The target is a nuclear transport factor 2 family protein from an unclassified Novosphingobium.

Target sequence: MDNANLEATLDYVKSRWDIVDCVNRYTRGMDRLDRESALSAFHEDAVLDYGVFVGSPAEFFDYFSELHRHHHHSTNHMICNHVCDLDGDAAHTETYFAVANNNVGDPPFSLAGGRYVDRFERRDGRWAIAARLCIGEWDATPGNELAETLIAKFKEVFSISRDRNDASYRRPLNVDPARIGTNIAV

Starting binder: NAQKKLIRQTLRLAYNVAASIDPKDEDQEEAVENLQELLDELEEILDEMPDDAESASFQRLLDRVLDVIRELGSVGGDSPAFRSLRYV

Structure prediction before any mutation:
């Protein structure tokens, strides 16, 4: 492979990684209520259509972060199958997702799943979402009576929060030496 | 101001959720009507708040509107508008 072909291949591979990373930063941002992480996935002038909301990324985050903080003890987004049609400085993607919501009040637990249908643009070397459709396809409210108890037990031993005190922000991450040889009774 | 705009957007969501509920009986119908009356009161409070009111006063009003949305979800959680919030 000559140098020109190698550079094109590396650009493709890096572009594919950067695009998937945007989706990961968005979902982490929503799950941790981390504005910087969530908005880093989008161009400032992007338009998001979630059905119940159509607008800019900043408006979306500021609106729904309050709903998340008030209605959810936690959310867990799961990013699944991802298909990407990359063409120069544009890409079109379909990303399947599911989200598990541990709710304040009733129902105590909900699941939802669907697809992010995104147009990405590379601007000044940066890949980010320029347009998004969030397409809901299924939801469910299964029983989750034990989750509240389990979550409380994990909070006894780990720093778990929807702010920068969450353990995922620790640098370096360490296992607490006092935990060696112990367990969480469920 | 930005906080008033956010609360007004949240009120519109709450009204949309309420309107999407098809009550199964008179108890559900009364519960939805009571929550809609509360939204009317909260909107009037917002309209009368001065733009320079304390940020904490706006936050408390926002929290009350968010409480109403949650209570609407308990009454008619299968409504299309409330179910749509599960994806955000």
């Amino acid at each position: 492979m000559d140098n020109a072909n190698l550079e094109a291949t590396l650009d493709y591979v890096k572009s594919r990684w950067d695009i998937v990373d945007c989706v990961n930063r968005y979902t982490r941002g929503m799950d941790r209520l981390d504005r910087e992480s969530a908005l880093s996935a989008f161009h400032e002038d992007a338009v998001l259509d979630y059905g119940v909301f159509v607008g800019s990324p900043a408006e979306f985050f500021d609106y729904f972060s309050e709903l998340h903080r008030h209605h959810h003890h936690s959310t867990n987004h799961m990013i699944c199958n991802h298909v990407c049609d990359l063409d120069g400085d544009a890409a079109h993607t379909e990303t399947y997702f599911a989200v598990a919501n541990n709710n304040v009040g009733d129902p105590p637990f909900s699941l939802a799943g669907g697809r992010y249908v995104d147009r990405f643009e590379r601007r000044d070397g940066r890949w980010a979402i320029a347009a998004r459709l969030c397409i809901g396809e299924w939801d469910a409210t299964p029983g989750n009576e034990l989750a509240e108890t389990l979550i409380a037990k994990f909070k006894e031993v780990f720093s778990i929060s929807r702010d920068r005190n969450d353990a995922s922000y620790r640098r370096p991450l360490n296992v607490d030496p006092a935990r060696i040889g112990t367990n969480i009774a469920v | 101001n930005a906080q008033k705009k956010l609360i007004r957007q949240t009120l519109r969501l709450a009204y949309n959720v309420a309107a999407s509920i098809d009550p199964k009986d008179e108890d559900q119908e009364e519960a939805v009507e009571n929550l809609q009356e509360l939204l009317d009161e909260l909107e009037e409070i917002l309209d009368e708040m001065p733009d320079d009111a304390e940020s904490a006063s706006f936050q408390r009003l926002l929290d009350r509107v968010l409480d109403v949305i949650r209570e609407l979800g308990s009454v008619g959680g299968d409504s299309p508008a409330f179910r749509s919030l599960r994806y955000v």

Every structure here, and every verdict on whether a change strengthens, weakens or preserves binding, comes from computation rather than measurement.

## Candidate 1: L13N/D63I

Q: The binder's Leu13 packs on the target's Tyr63. Its Asp63 lies against the target's His70, with a backbone hydrogen bond, near the like-charged Glu66. Is predicted binding preserved, improved or reduced following L13N/D63I?

A: Greatly reduced. No reliable bound arrangement emerges. Polar asparagine may suit the aromatic ring poorly, but either change could be responsible.

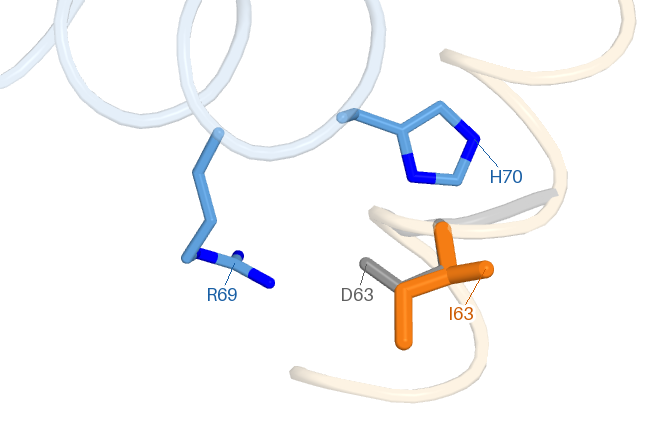
D63I, laid onto the earlier design's pose, with the old side chain gray, the new one orange and the target's Arg69 and His70 blue. Only one of the repeated predictions is pictured each time, with dashes for its possible hydrogen bonds; the text goes by what most predictions agree on, which may be fewer bonds.

## Candidate 2: Y87F

Q: The binder's Tyr87 sits against Phe97, Ala112, Gly113 and Gly136 on the target's strands and hydrogen-bonds to the backbone of Trp138. Does Y87F help, hurt or leave predicted binding alone?

A: It helps, and this becomes the best design so far. Phenylalanine keeps the packing, although the Trp138 bond disappears and the binder's Arg86 loses some contact. This largely nonpolar surface probably values the ring more than the hydroxyl.

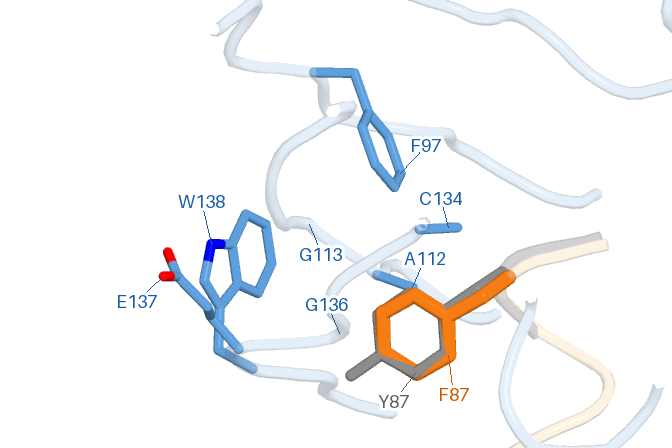
Y87F among the target's Phe97, Ala112, Gly113, Gly136 and Trp138.

## Candidate 3: L6E

Q: Leu6, in the binder's first helix, rests on the target's Tyr63. Does L6E enhance modelled binding?

A: No, it diminishes it. Glutamate only grazes the target's Asp62, Tyr63 and Glu66. It likely gives up hydrophobic packing while bringing negative charge toward acidic neighbours.

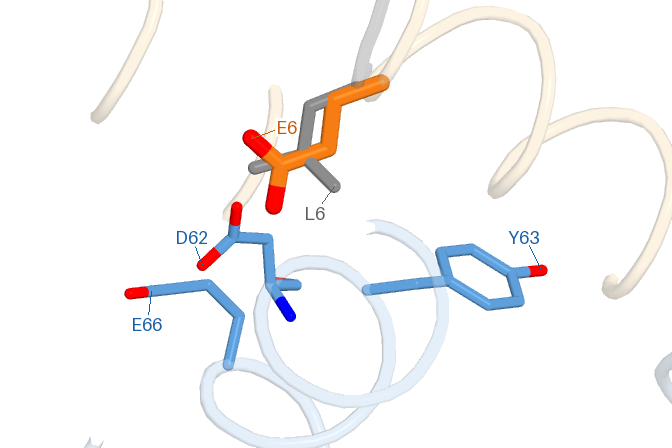
L6E beside the target's Asp62, Tyr63 and Glu66.

## Candidate 4: I69S

Q: Ile69, in the binder's third helix, packs against the target's His71. If our budget covers only predicted improvements, does I69S qualify?

A: It doesn't; predicted binding falls steeply. Serine hardly reaches His71, which suggests that this spot needs more nonpolar bulk.

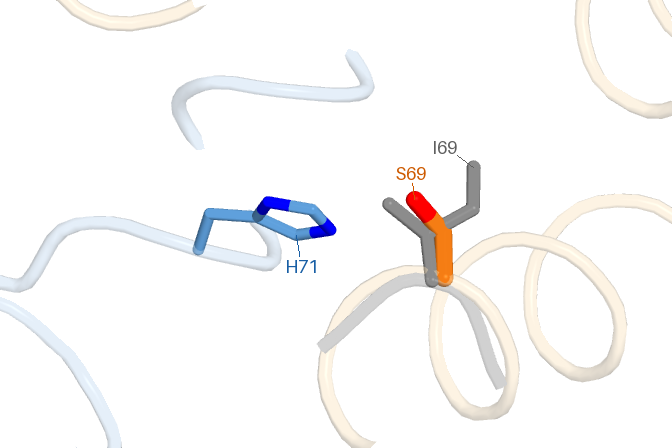
I69S next to the target's His71.

## Candidate 5: L62K

Q: The binder's Leu62 lies against the target's Glu66. Does L62K preserve, improve or reduce computed binding?

A: It reduces it. Lysine still packs on Glu66 but forms no salt bridge. A nearby opposite charge apparently cannot make up for losing leucine's hydrophobic shape.

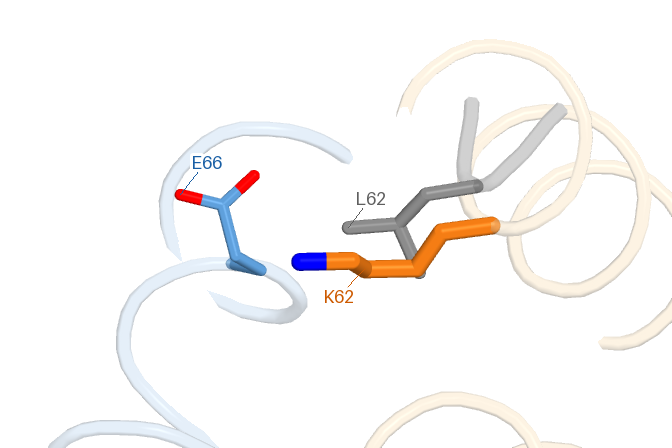
L62K next to the target's Glu66.

## Candidate 6: I69T

Q: Return to the binder's Ile69, resting on the target's His71. How would you rate I69T for predicted binding: helpful, harmful or neutral?

A: Harmful, though less so than serine. Threonine is branched like isoleucine and keeps the His71 contact, but is smaller and more polar. The order of isoleucine, threonine, then serine fits a preference for hydrophobic bulk.

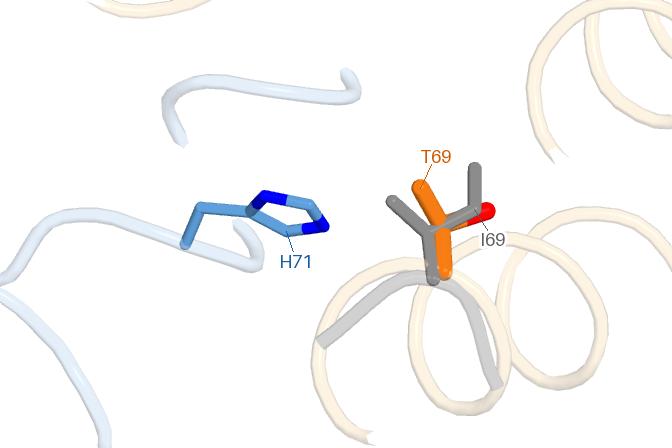
I69T next to the target's His71.

## Candidate 7: L13I/F87R

Q: The binder's Leu13 touches the target's Tyr63, while its Phe87 covers the patch around the target's Phe97. Is binding expected to be enhanced by L13I/F87R?

A: No, it is sharply diminished. Ile13 still meets Tyr63, though the binder's Gln9 no longer does. Arg87 hydrogen-bonds to the backbone of the target's Tyr50 and packs on Phe97, Cys134 and Gly136, leaving Ala112 and Gly113. Placing a charge on this nonpolar patch may be costly, but the two changes cannot be separated.

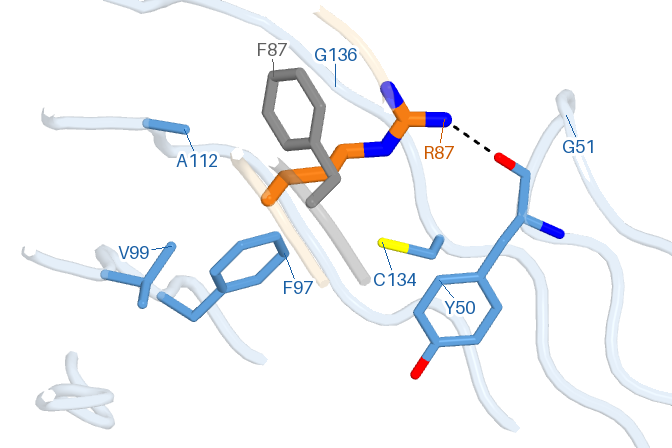
F87R near the target's Tyr50, Phe97, Ala112, Cys134 and Gly136.

## Candidate 8: V88I

Q: The binder's last residue, Val88, nestles against the target's Tyr50, Phe60 and Phe64, with a backbone hydrogen bond to His68. Does V88I earn a place in a budget reserved for predicted gains?

A: It doesn't; predicted binding goes down. Isoleucine keeps those contacts and adds a backbone hydrogen bond to the target's His77, while the binder's Asp63 loses its bond to His70. The contacts offer no clear explanation, though the aromatic pocket may be too snug for the larger side chain.

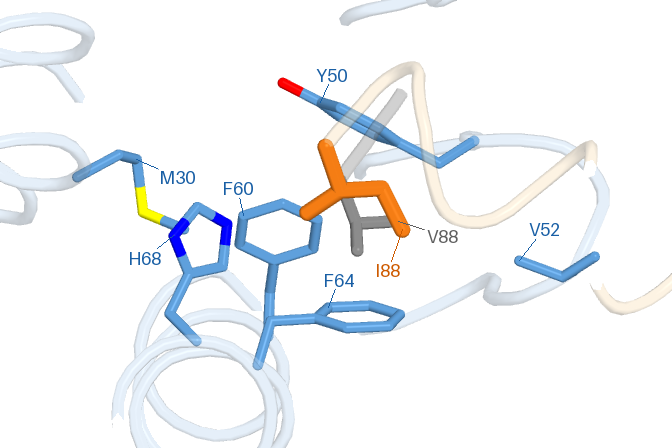
V88I among the target's Tyr50, Phe60, Phe64 and His68.

## Candidate 9: L66H

Q: The binder's Leu66 packs on the target's Glu66, Leu67 and His70 and makes a backbone hydrogen bond to His71. After L66H, is modelled binding preserved, improved or reduced?

A: Heavily reduced, and the binder finds no dependable placement. A flat, polar ring is probably a poor substitute for leucine against this target helix.

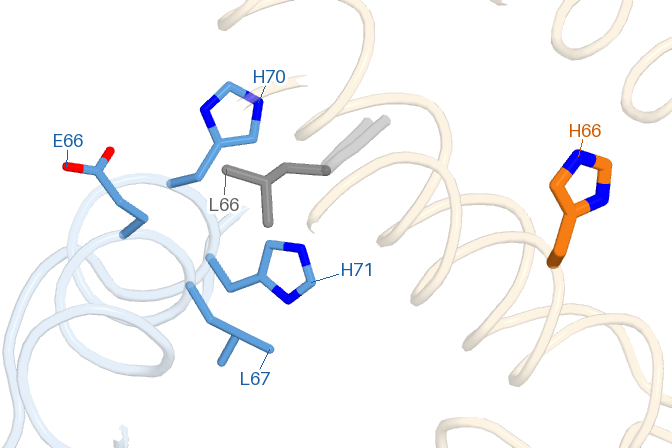
L66H, laid onto the earlier design's pose, with the target's Glu66, Leu67, His70 and His71.

## Candidate 10: L66A/F87R

Q: The binder's Leu66 leans on the target helix around Leu67, and its Phe87 on the strands around Phe97. Does L66A/F87R help, hurt or make no difference in the prediction?

A: It hurts badly, leaving the bound arrangement uncertain. Replacing hydrophobic side chains at both sites plausibly removes important anchors, though neither change can be blamed alone.

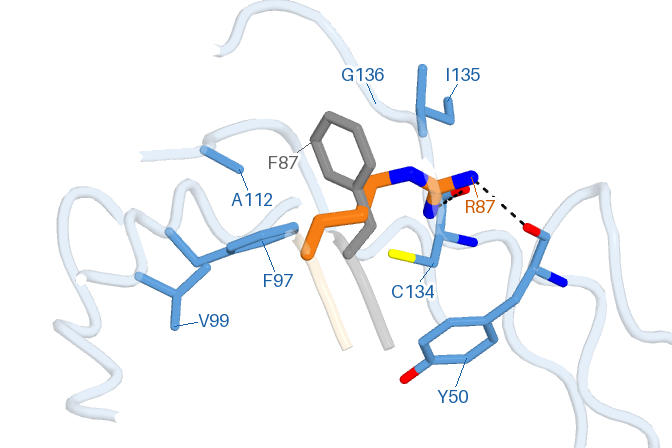
F87R with the target's Tyr50, Phe97, Val99, Ala112, Cys134 and Gly136.

## Candidate 11: R70V

Q: The binder's Arg70 hydrogen-bonds to the backbone of the target's His70 and packs on His71 and Val104. Does R70V enhance predicted binding?

A: No, it weakens it. Valine touches only His71. Arginine's reach and ability to donate hydrogen bonds seem to matter here.

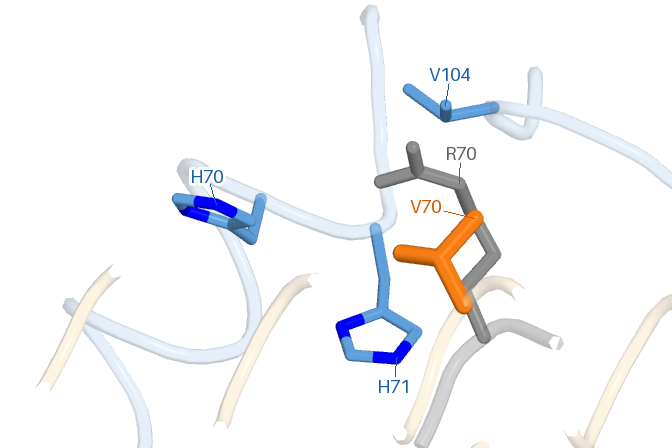
R70V near the target's His70, His71 and Val104.

## Candidate 12: L13F

Q: Consider the binder's Leu13 again, against the target's Tyr63. If only computed improvements are funded, does L13F qualify?

A: It doesn't; computed binding declines. Phenylalanine reaches the target's Leu67 as well as Tyr63, but the binder's Gln9, Gln59 and Asp63 lose hydrogen bonds to the target. The larger ring may nudge the helices out of position.

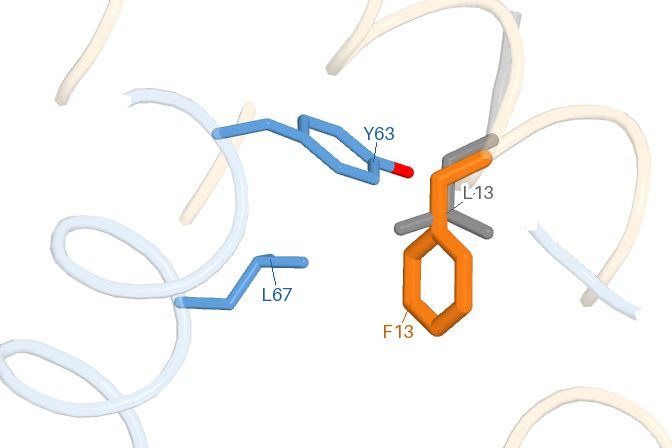
L13F beside the target's Tyr63 and Leu67.

## Candidate 13: D67F

Q: The binder's Asp67 hydrogen-bonds to the target's His70. Would you expect D67F to preserve, improve or reduce binding?

A: Predicted binding is much reduced. Phenylalanine makes no lasting contact with the target, so it likely sacrifices a useful polar interaction without gaining packing.

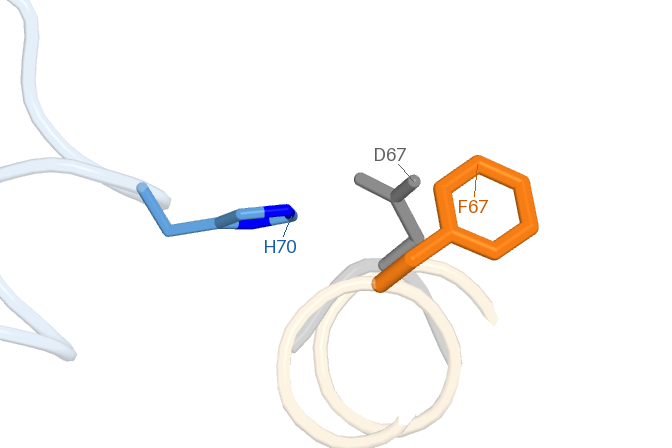
D67F near the target's His70.

## Candidate 14: Q9M/T10H

Q: The binder's Gln9 packs on the target's Tyr63 and makes a backbone hydrogen bond to it, while its Thr10 only brushes that residue. Is Q9M/T10H predicted to help, hurt or be neutral?

A: It helps, and both changes join Y87F in the best design so far. Met9 retains glutamine's contacts, and His10 packs on Tyr63 and hydrogen-bonds to its backbone. Enclosing the tyrosine more fully may explain the gain, but neither change is tested alone.

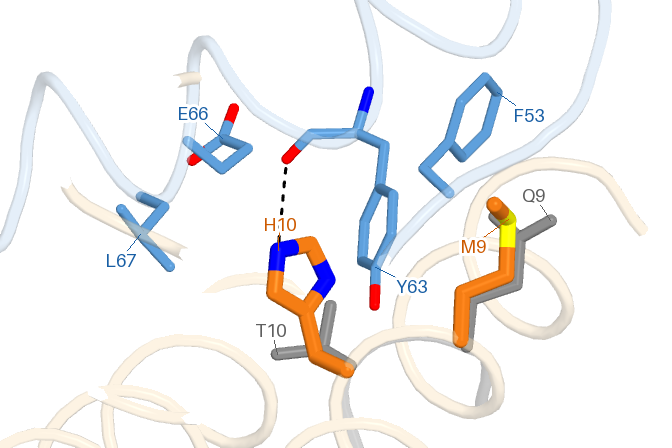
Q9M/T10H with the target's Phe53, Tyr63, Glu66 and Leu67.

## Candidate 15: E48N

Q: Glu48, in the binder's second helix, has no persistent contact with the target. Is modelled binding enhanced by E48N?

A: No, it is essentially unaltered, and the change is not kept. Asparagine also stays clear of the target, which probably explains the indifference.

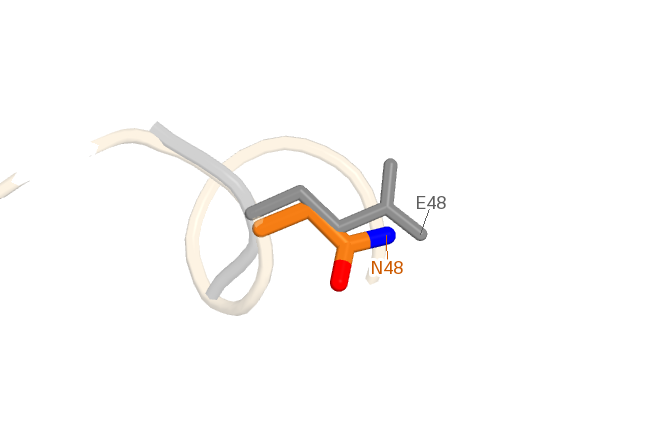
E48N, with no target residue close enough to be drawn.

## What this target wants

The best design overall carries Q9M/T10H/Y87F. It is predicted to bind far better than the starting design, with a confidently modelled interface.

Final binder: NAQKKLIRMHLRLAYNVAASIDPKDEDQEEAVENLQELLDELEEILDEMPDDAESASFQRLLDRVLDVIRELGSVGGDSPAFRSLRFV

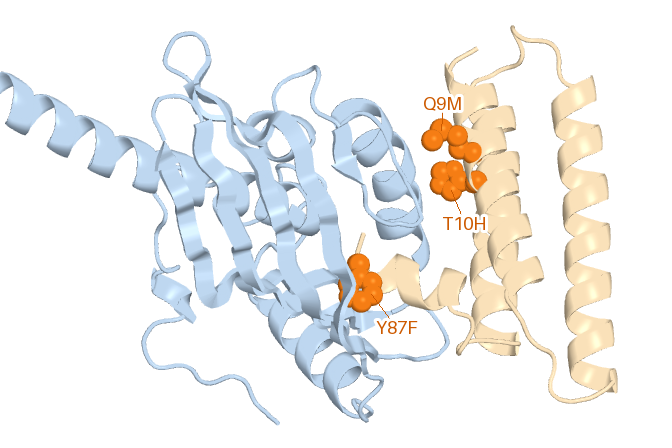
The final complex, with the target pale blue, the binder pale orange and the side chains that differ from the start as orange spheres.

The predictions favor a binder that surrounds the target's Tyr63 with Leu6, Leu13 and the Met9/His10 pair. Along the target's Glu66 to His71, they favor hydrophobic Leu62, Leu66 and Ile69, accompanied by Asp67 and Arg70 as hydrogen-bonding partners for the target's His70.

At the binder's tail, they favor phenylalanine at 87 on the Phe97 patch and a compact valine at 88 against the target's Phe60 and Phe64. The final model also has salt bridges from the binder's Lys5 to Glu59, Asp63 to Arg69, and Arg83 and Arg86 to Asp139, though none is tested in isolation.

The predictions disfavor charged or polar replacements at binder positions 6, 62, 66 and 69, extra bulk at 13 or 88, and nonpolar replacements at 67 or 70. Arginine at 87 is also suspect, although it appears only alongside other changes.